# Binder mutations at the interface with a DUF2007 domain-containing protein

The target was a DUF2007 domain-containing protein.

Target sequence: MKELLRTNDPTIIAFASALLQGEDIDCFQVDVNMSVLEGGIGIFPRRLMVHDDDHTAALRVLADNDIPTGLPV

Starting minibinder sequence: NRLMRLAAEGREIFEDPRKFQALKDGLAAAGTEFARYALGDVEMIEREFDSFSSTQQKLILGLFAVLKKALERNQ

The two are predicted to dock like this:
């Protein structure tokens, strides 16, 4: 598994996930579950993960749809 | 570009109550884990649409269009 996208914007996660599903690219949303009691890091960005073999194709799908990721375009 | 075309399609869905309800009903009926999560996102986003930035609104409208196309493929 390789990280494709990390953002705190739920609209980006939702759109990116739907695009990848439409291209038959499996993707997995990963939340970092940290409570405030465990050091106050309970608000991490959500991550969208893909299989290593799909990472390059997934980046291209995101770039083709102008998704603002902070990653190379 | 592609996002602009998707966003225009999504706006037609969002602004027509019959089409938007059909999208939600289709997601509810699909029975996949993806469709269940997508429906939750759509319902939350529907309530908050005007508070999102213009960039976010474009992504939301694009999402609606992509989901509709996915449901049509499943028919």
């Amino acid at each position: 598994m390789k990280e494709l996208l990390r953002t705190n914007d739920p609209t980006i996660i939702a759109f990116a996930s739907a695009l990848l599903q439409g291209e038959d690219i499996d993707c997995f949303q990963v939340d970092v579950n940290m409570s405030v009691l465990e050091g106050g890091i309970g608000i991490f960005p959500r991550r969208l993960m893909v299989h290593d073999d799909d990472h390059t194709a997934a980046l291209r799908v995101l770039a083709d749809n102008d998704i603002p990721t902070g990653l190379p375009v | 570009n592609r996002l602009m075309r998707l966003a225009a399609e999504g706006r037609e869905i969002f602004e027509d109550p019959r089409k938007f309800q059909a999208l939600k009903d289709g997601l509810a009926a699909a029975g996949t884990e993806f469709a269940r999560y997508a429906l939750g996102d759509v319902e939350m986003i529907e309530r908050e649409f005007d508070s999102f930035s213009s960039t976010q609104q474009k992504l939301i409208l694009g999402l609606f269009a992509v989901l509709k196309k996915a449901l049509e493929r499943n028919q």

All structures and effects reported here were predicted by computer, not measured.

## 1. Positions 62 and 66

The first mutant combined G to L at position 62 with V to W at position 66. Its predicted affinity was far lower than that of the starting design, which remained the reference. In binder helix 4, G62 had only grazed target F15, while V66 had rested against target F15, A18 and L19. The mutant could not be placed reliably on the target. The larger side chains may have crowded this surface, but their effects could not be separated.

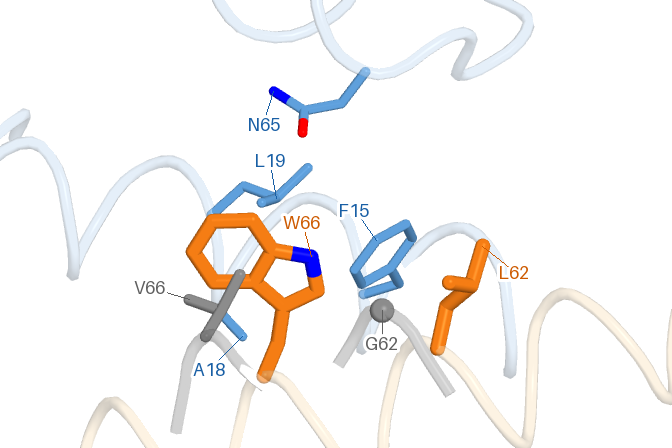
G to L at position 62 and V to W at position 66, with old side chains in gray, new ones in orange, and target F15, A18, L19 and N65 in blue. Here and below, any dashes link polar atoms that lie close in one sampled model; the description keeps to bonds found in a majority of the models.

## 2. Position 52

F to M at position 52 was predicted to impair binding and was dropped. Binder F52, in a loop, had leaned on target T11, whereas the mutant had no dependable binding geometry. A rigid ring may cover that threonine better than flexible methionine does.

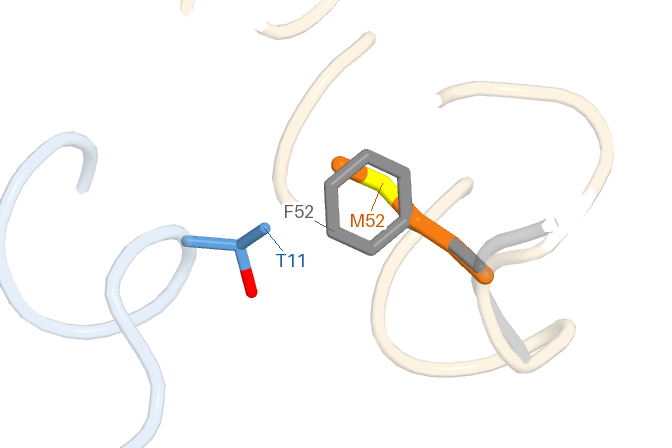
F to M at position 52 beside target T11, with the mutant superimposed on the reference pose.

## 3. Positions 1 and 55

Together, N to S at position 1 and T to R at position 55 were computed to be favorable, and this mutant became the reference. At the binder's N terminus, serine preserved asparagine's hydrogen bond to target D66. In helix 4, where T55 had made no lasting contact, positively charged R55 formed a salt bridge with target D9. The backbones of binder R2 and L3 also gained hydrogen bonds to target D66, and L3 settled against it. Either mutation, or both, could account for the gain.

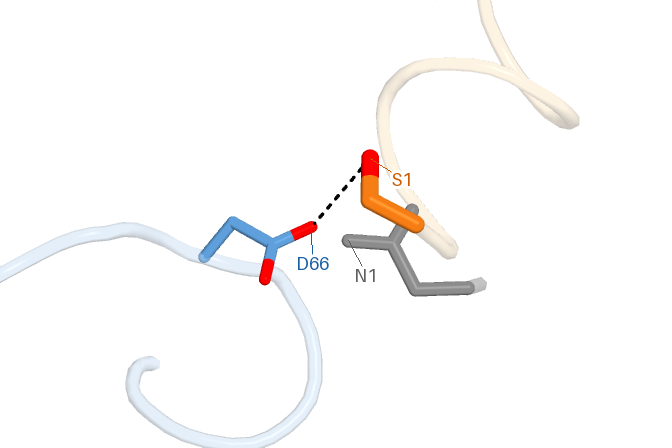
N to S at position 1, shown with target D66.

## 4. Position 45

Predicted affinity rose with I to M at position 45, and the mutation was carried forward. In binder helix 3, I45 had lacked a stable target contact, but M45 touched target T11. Methionine is longer and unbranched, which probably let it span a gap that isoleucine could not.

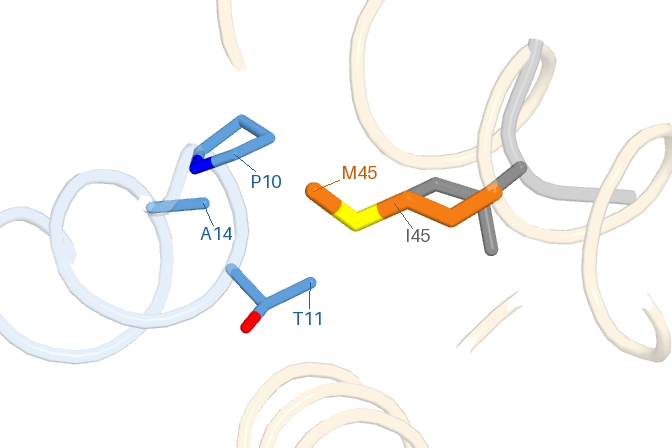
I to M at position 45, with target P10, T11 and A14.

## 5. Position 59, glutamine

L to Q at position 59 left predicted affinity about the same, so the reference stood. Binder L59, in helix 4, had nestled against target T11, I12 and F15. Glutamine stayed against F15 and hydrogen-bonded to T11, but gave up I12. Binder L3 also lost its backbone hydrogen bond to target D66, and binder V66 its contact with target F15. The new polar interaction may have offset these losses.

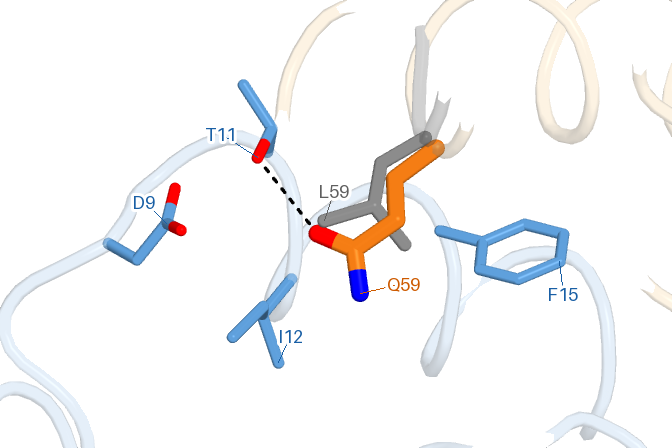
L to Q at position 59, with target D9, T11, I12 and F15.

## 6. Position 59, serine

L to S at position 59 was computed to be roughly neutral and was not adopted. Serine still touched target T11 and F15, though not I12, and binder L3 and V66 lost the same contacts as in the glutamine mutant. Tolerance of both polar residues suggested that leucine's hydrophobic bulk was not essential here.

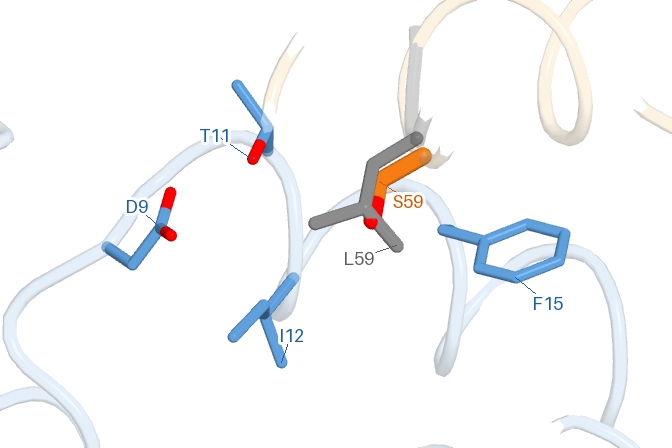
L to S at position 59, with target D9, T11, I12 and F15.

## 7. Position 66

The mutant with V to I at position 66 ranked worse, and valine stayed. Isoleucine met the same target residues, F15, A18 and L19, but binder L3 lost both its packing and its backbone hydrogen bond with target D66. Even one extra carbon in a snug site may have shifted the binder enough to disturb its N terminus.

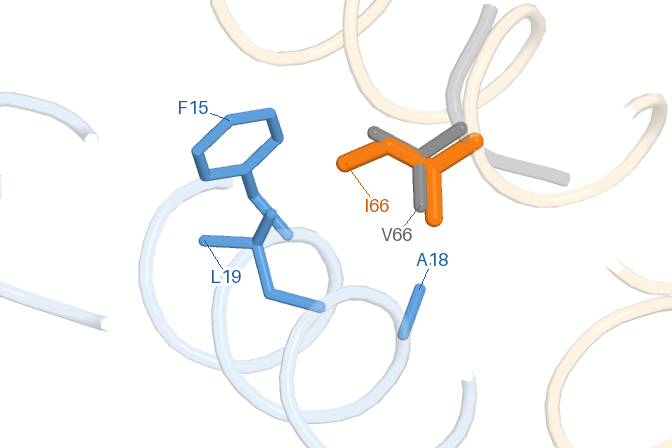
V to I at position 66, facing target F15, A18 and L19.

## 8. Positions 2 and 67

R to W at position 2, paired with L to F at position 67, was predicted to impair binding severely, and neither was kept. Binder R2 in helix 1 had lain against target D64 and N65, and binder L67 in helix 4 against target A18. No trustworthy complex emerged for the mutant. Tryptophan may have suited the polar patch poorly, or phenylalanine may have lacked room.

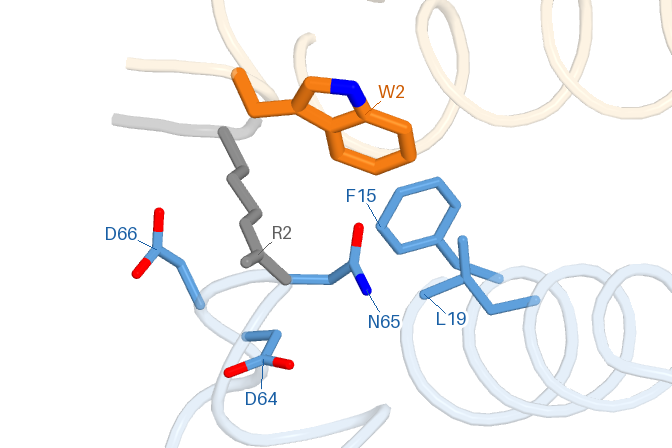
R to W at position 2, with target F15, L19, D64, N65 and D66.

## 9. Positions 34 and 66

With F to N at position 34 and V to Y at position 66, predicted affinity fell sharply, leaving the reference unchanged. Binder F34 in helix 3 had covered target S17, A18 and Q21, while the smaller asparagine reached only Q21. Tyrosine retained valine's partners, but binder R2 parted from target N65 and binder L3 from target D66. The latter loss echoed the isoleucine mutant, suggesting that bulk at position 66 contributed, although losing the F34 ring could also have mattered.

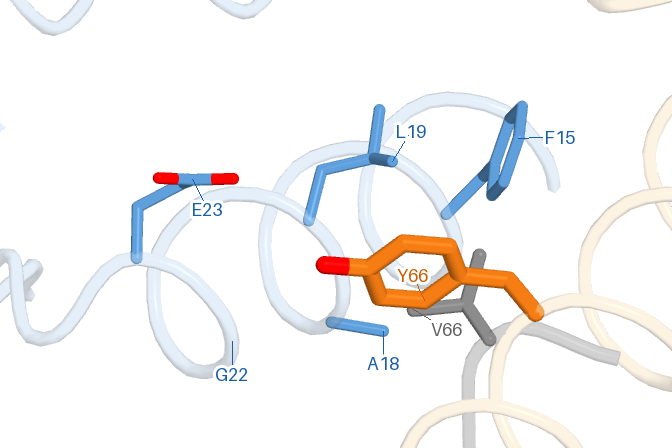
V to Y at position 66, with target F15, A18, L19, G22 and E23.

## 10. Position 59, isoleucine

L to I at position 59 was predicted to improve binding and entered the reference. Isoleucine maintained leucine's contacts with target T11, I12 and F15 and also reached target I67. Since glutamine and serine had both matched leucine, the advantage probably came from isoleucine's shape, branched close to the backbone, more than from hydrophobicity alone.

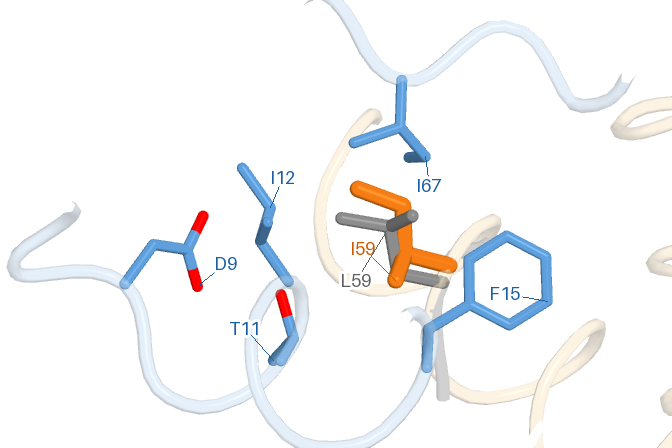
L to I at position 59, with target D9, T11, I12, F15 and I67.

## 11. Positions 6 and 34

The combination of L to T at position 6 and F to G at position 34 was computed to be unfavorable and was set aside. Binder L6 in helix 1 had touched target F15, and binder F34 had spanned target S17, A18 and Q21. Neither smaller replacement held a consistent contact. Lost packing at either site was a plausible cause, and glycine can also destabilize a helix.

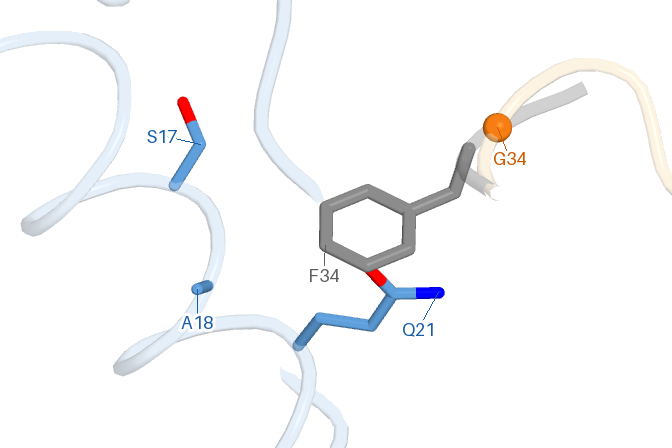
F to G at position 34, opposite target S17, A18 and Q21.

## 12. Positions 41 and 70

D to E at position 41 together with A to I at position 70 gave higher predicted affinity, and both were retained. In binder helix 3, glutamate touched target A14 as aspartate had. In helix 4, A70 had made no persistent contact, whereas I70 lay across target A18, Q21 and G22, where the small alanine and glycine plausibly left room for it. Binder Y37 also gained packing against target A14 and Q29 and a hydrogen bond to Q29, while binder L67 eased away from target A18. Neither mutation was tried alone, so the credit belonged to the pair.

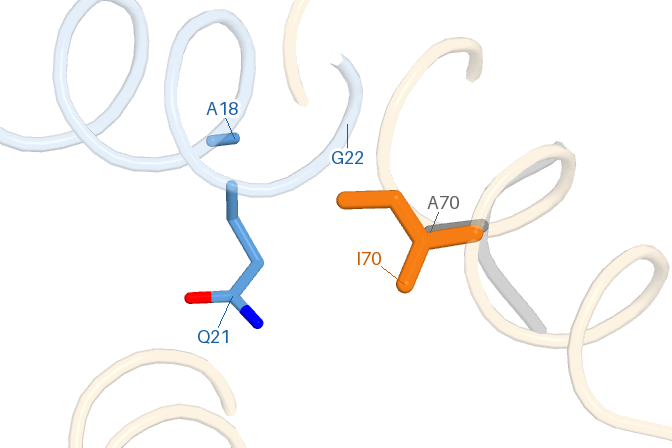
A to I at position 70, with target A18, Q21 and G22.

## 13. Positions 48 and 73

A mutant carrying E to D at position 48 and R to K at position 73 ranked about level with the reference and did not replace it. Neither acid at position 48, in binder helix 3, engaged the target steadily. In helix 4, lysine reproduced arginine's salt bridge with target D24 and hydrogen bond to the backbone of target G22, losing only the packing against G22. Either positive side chain appeared adequate.

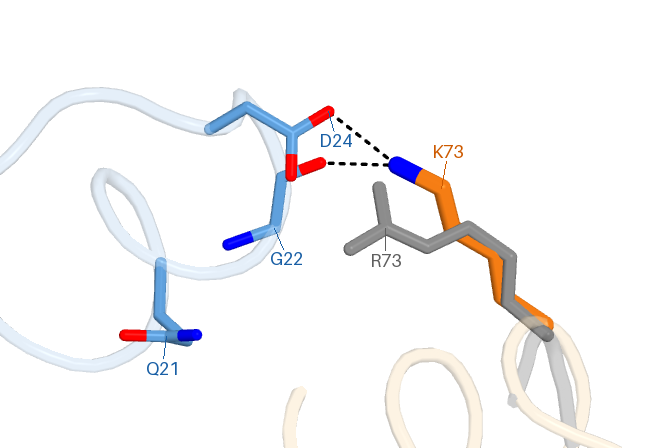
R to K at position 73, with target Q21, G22 and D24.

## 14. Position 67

L to A at position 67 made little difference to predicted affinity, and leucine was left in place. By this stage binder L67 only brushed target A18, so alanine, which had no stable contact, probably sacrificed little.

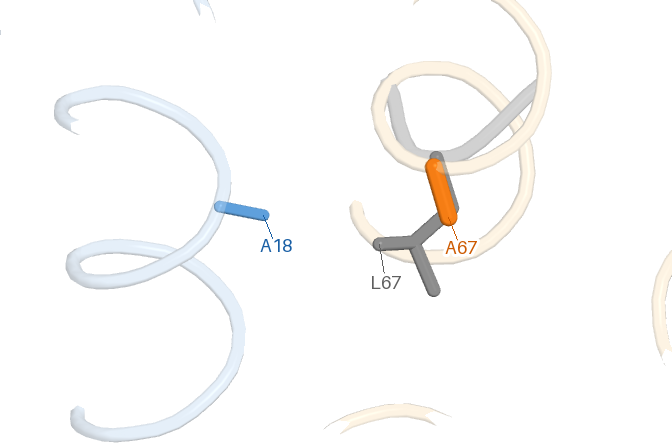
L to A at position 67, shown with target A18.

## 15. Positions 1 and 56

The mutant with S to Y at position 1 and Q to Y at position 56 ranked far worse and was discarded. Binder S1 had hydrogen-bonded to target D66, which Y1 scarcely reached. In helix 4, Y56 preserved glutamine's hydrogen bond and packing with target D9 but lost target T11. Binder L3 also separated from target D66, and binder F52 from target T11. A new salt bridge from binder R2 to target E23 and a hydrogen bond from binder R73 to the backbone of target Q21 apparently did not compensate. Either ring may have unsettled its neighbors.

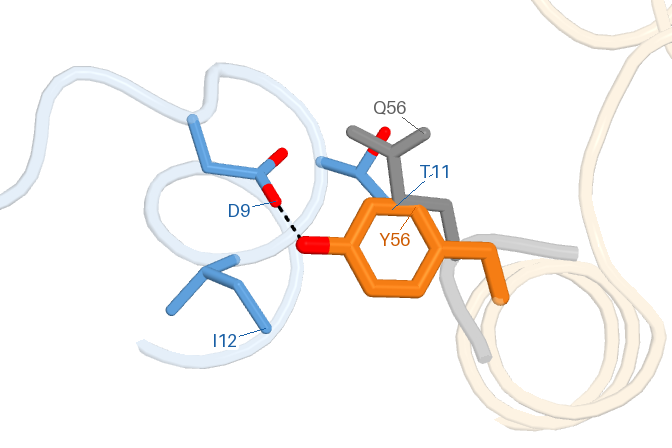
Q to Y at position 56, with target D9, T11 and I12.

## 16. Position 34

F to I at position 34 lowered predicted affinity, so phenylalanine remained. Its ring had covered target S17, A18 and Q21, whereas isoleucine merely skimmed Q21. Binder Y37 and E41 lost their packing against target A14, and binder I70 against target A18, although binder L67 regained A18. Hydrophobic character alone thus seemed insufficient, and the broad ring may also have helped to seat nearby side chains.

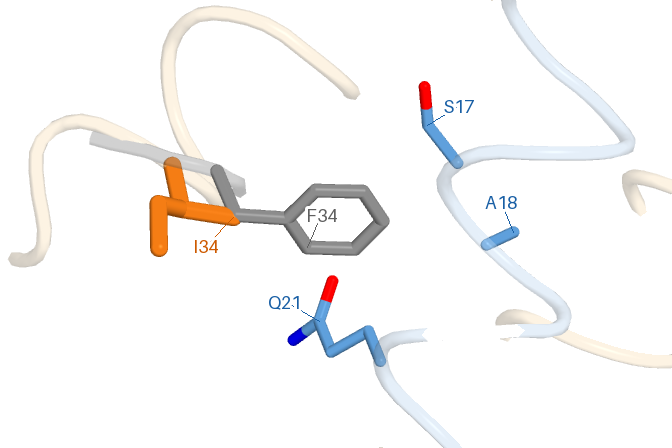
F to I at position 34, with target S17, A18 and Q21.

## The best design and what the predictions favored

Mutant 12 was the best overall and ranked far better than the start, with a confidently predicted interface. It carried N to S at position 1, D to E at position 41, I to M at position 45, T to R at position 55, L to I at position 59 and A to I at position 70.

Final sequence: SRLMRLAAEGREIFEDPRKFQALKDGLAAAGTEFARYALGEVEMMEREFDSFSSRQQKIILGLFAVLKKILERNQ

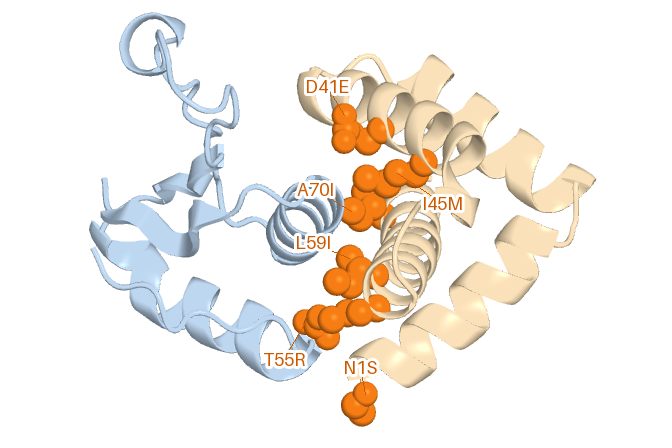
The final complex, with the target in pale blue, the binder in pale orange and side chains that differ from the start as orange spheres.

The predictions favored closely fitted, mostly nonpolar side chains along the target helix from T11 to G22. Binder M45, F52, I59 and I60 gathered around target T11, and binder L3, L6, I59, L63 and V66 around target F15. Binder Y37 and E41 met target A14, while aromatic F34 and branched I70 flanked target A18.

Around this core, the favored contacts were polar: binder S1 and the L3 backbone with target D66, binder Q56 with target D9, and a positive residue at binder position 73 with target D24. Some contacts were less constant. In the final model, binder R55 hydrogen-bonded to the backbone of target D66 instead of pairing with D9, and binder I59 no longer reached target I67.

Binder position 59 tolerated polar residues, though isoleucine ranked best, and position 67 tolerated alanine. The predictions argued against replacing the rings at positions 34 and 52 or enlarging V66 and, on the weaker evidence of paired mutations, against bulky aromatics at positions 1, 2, 56 and 67.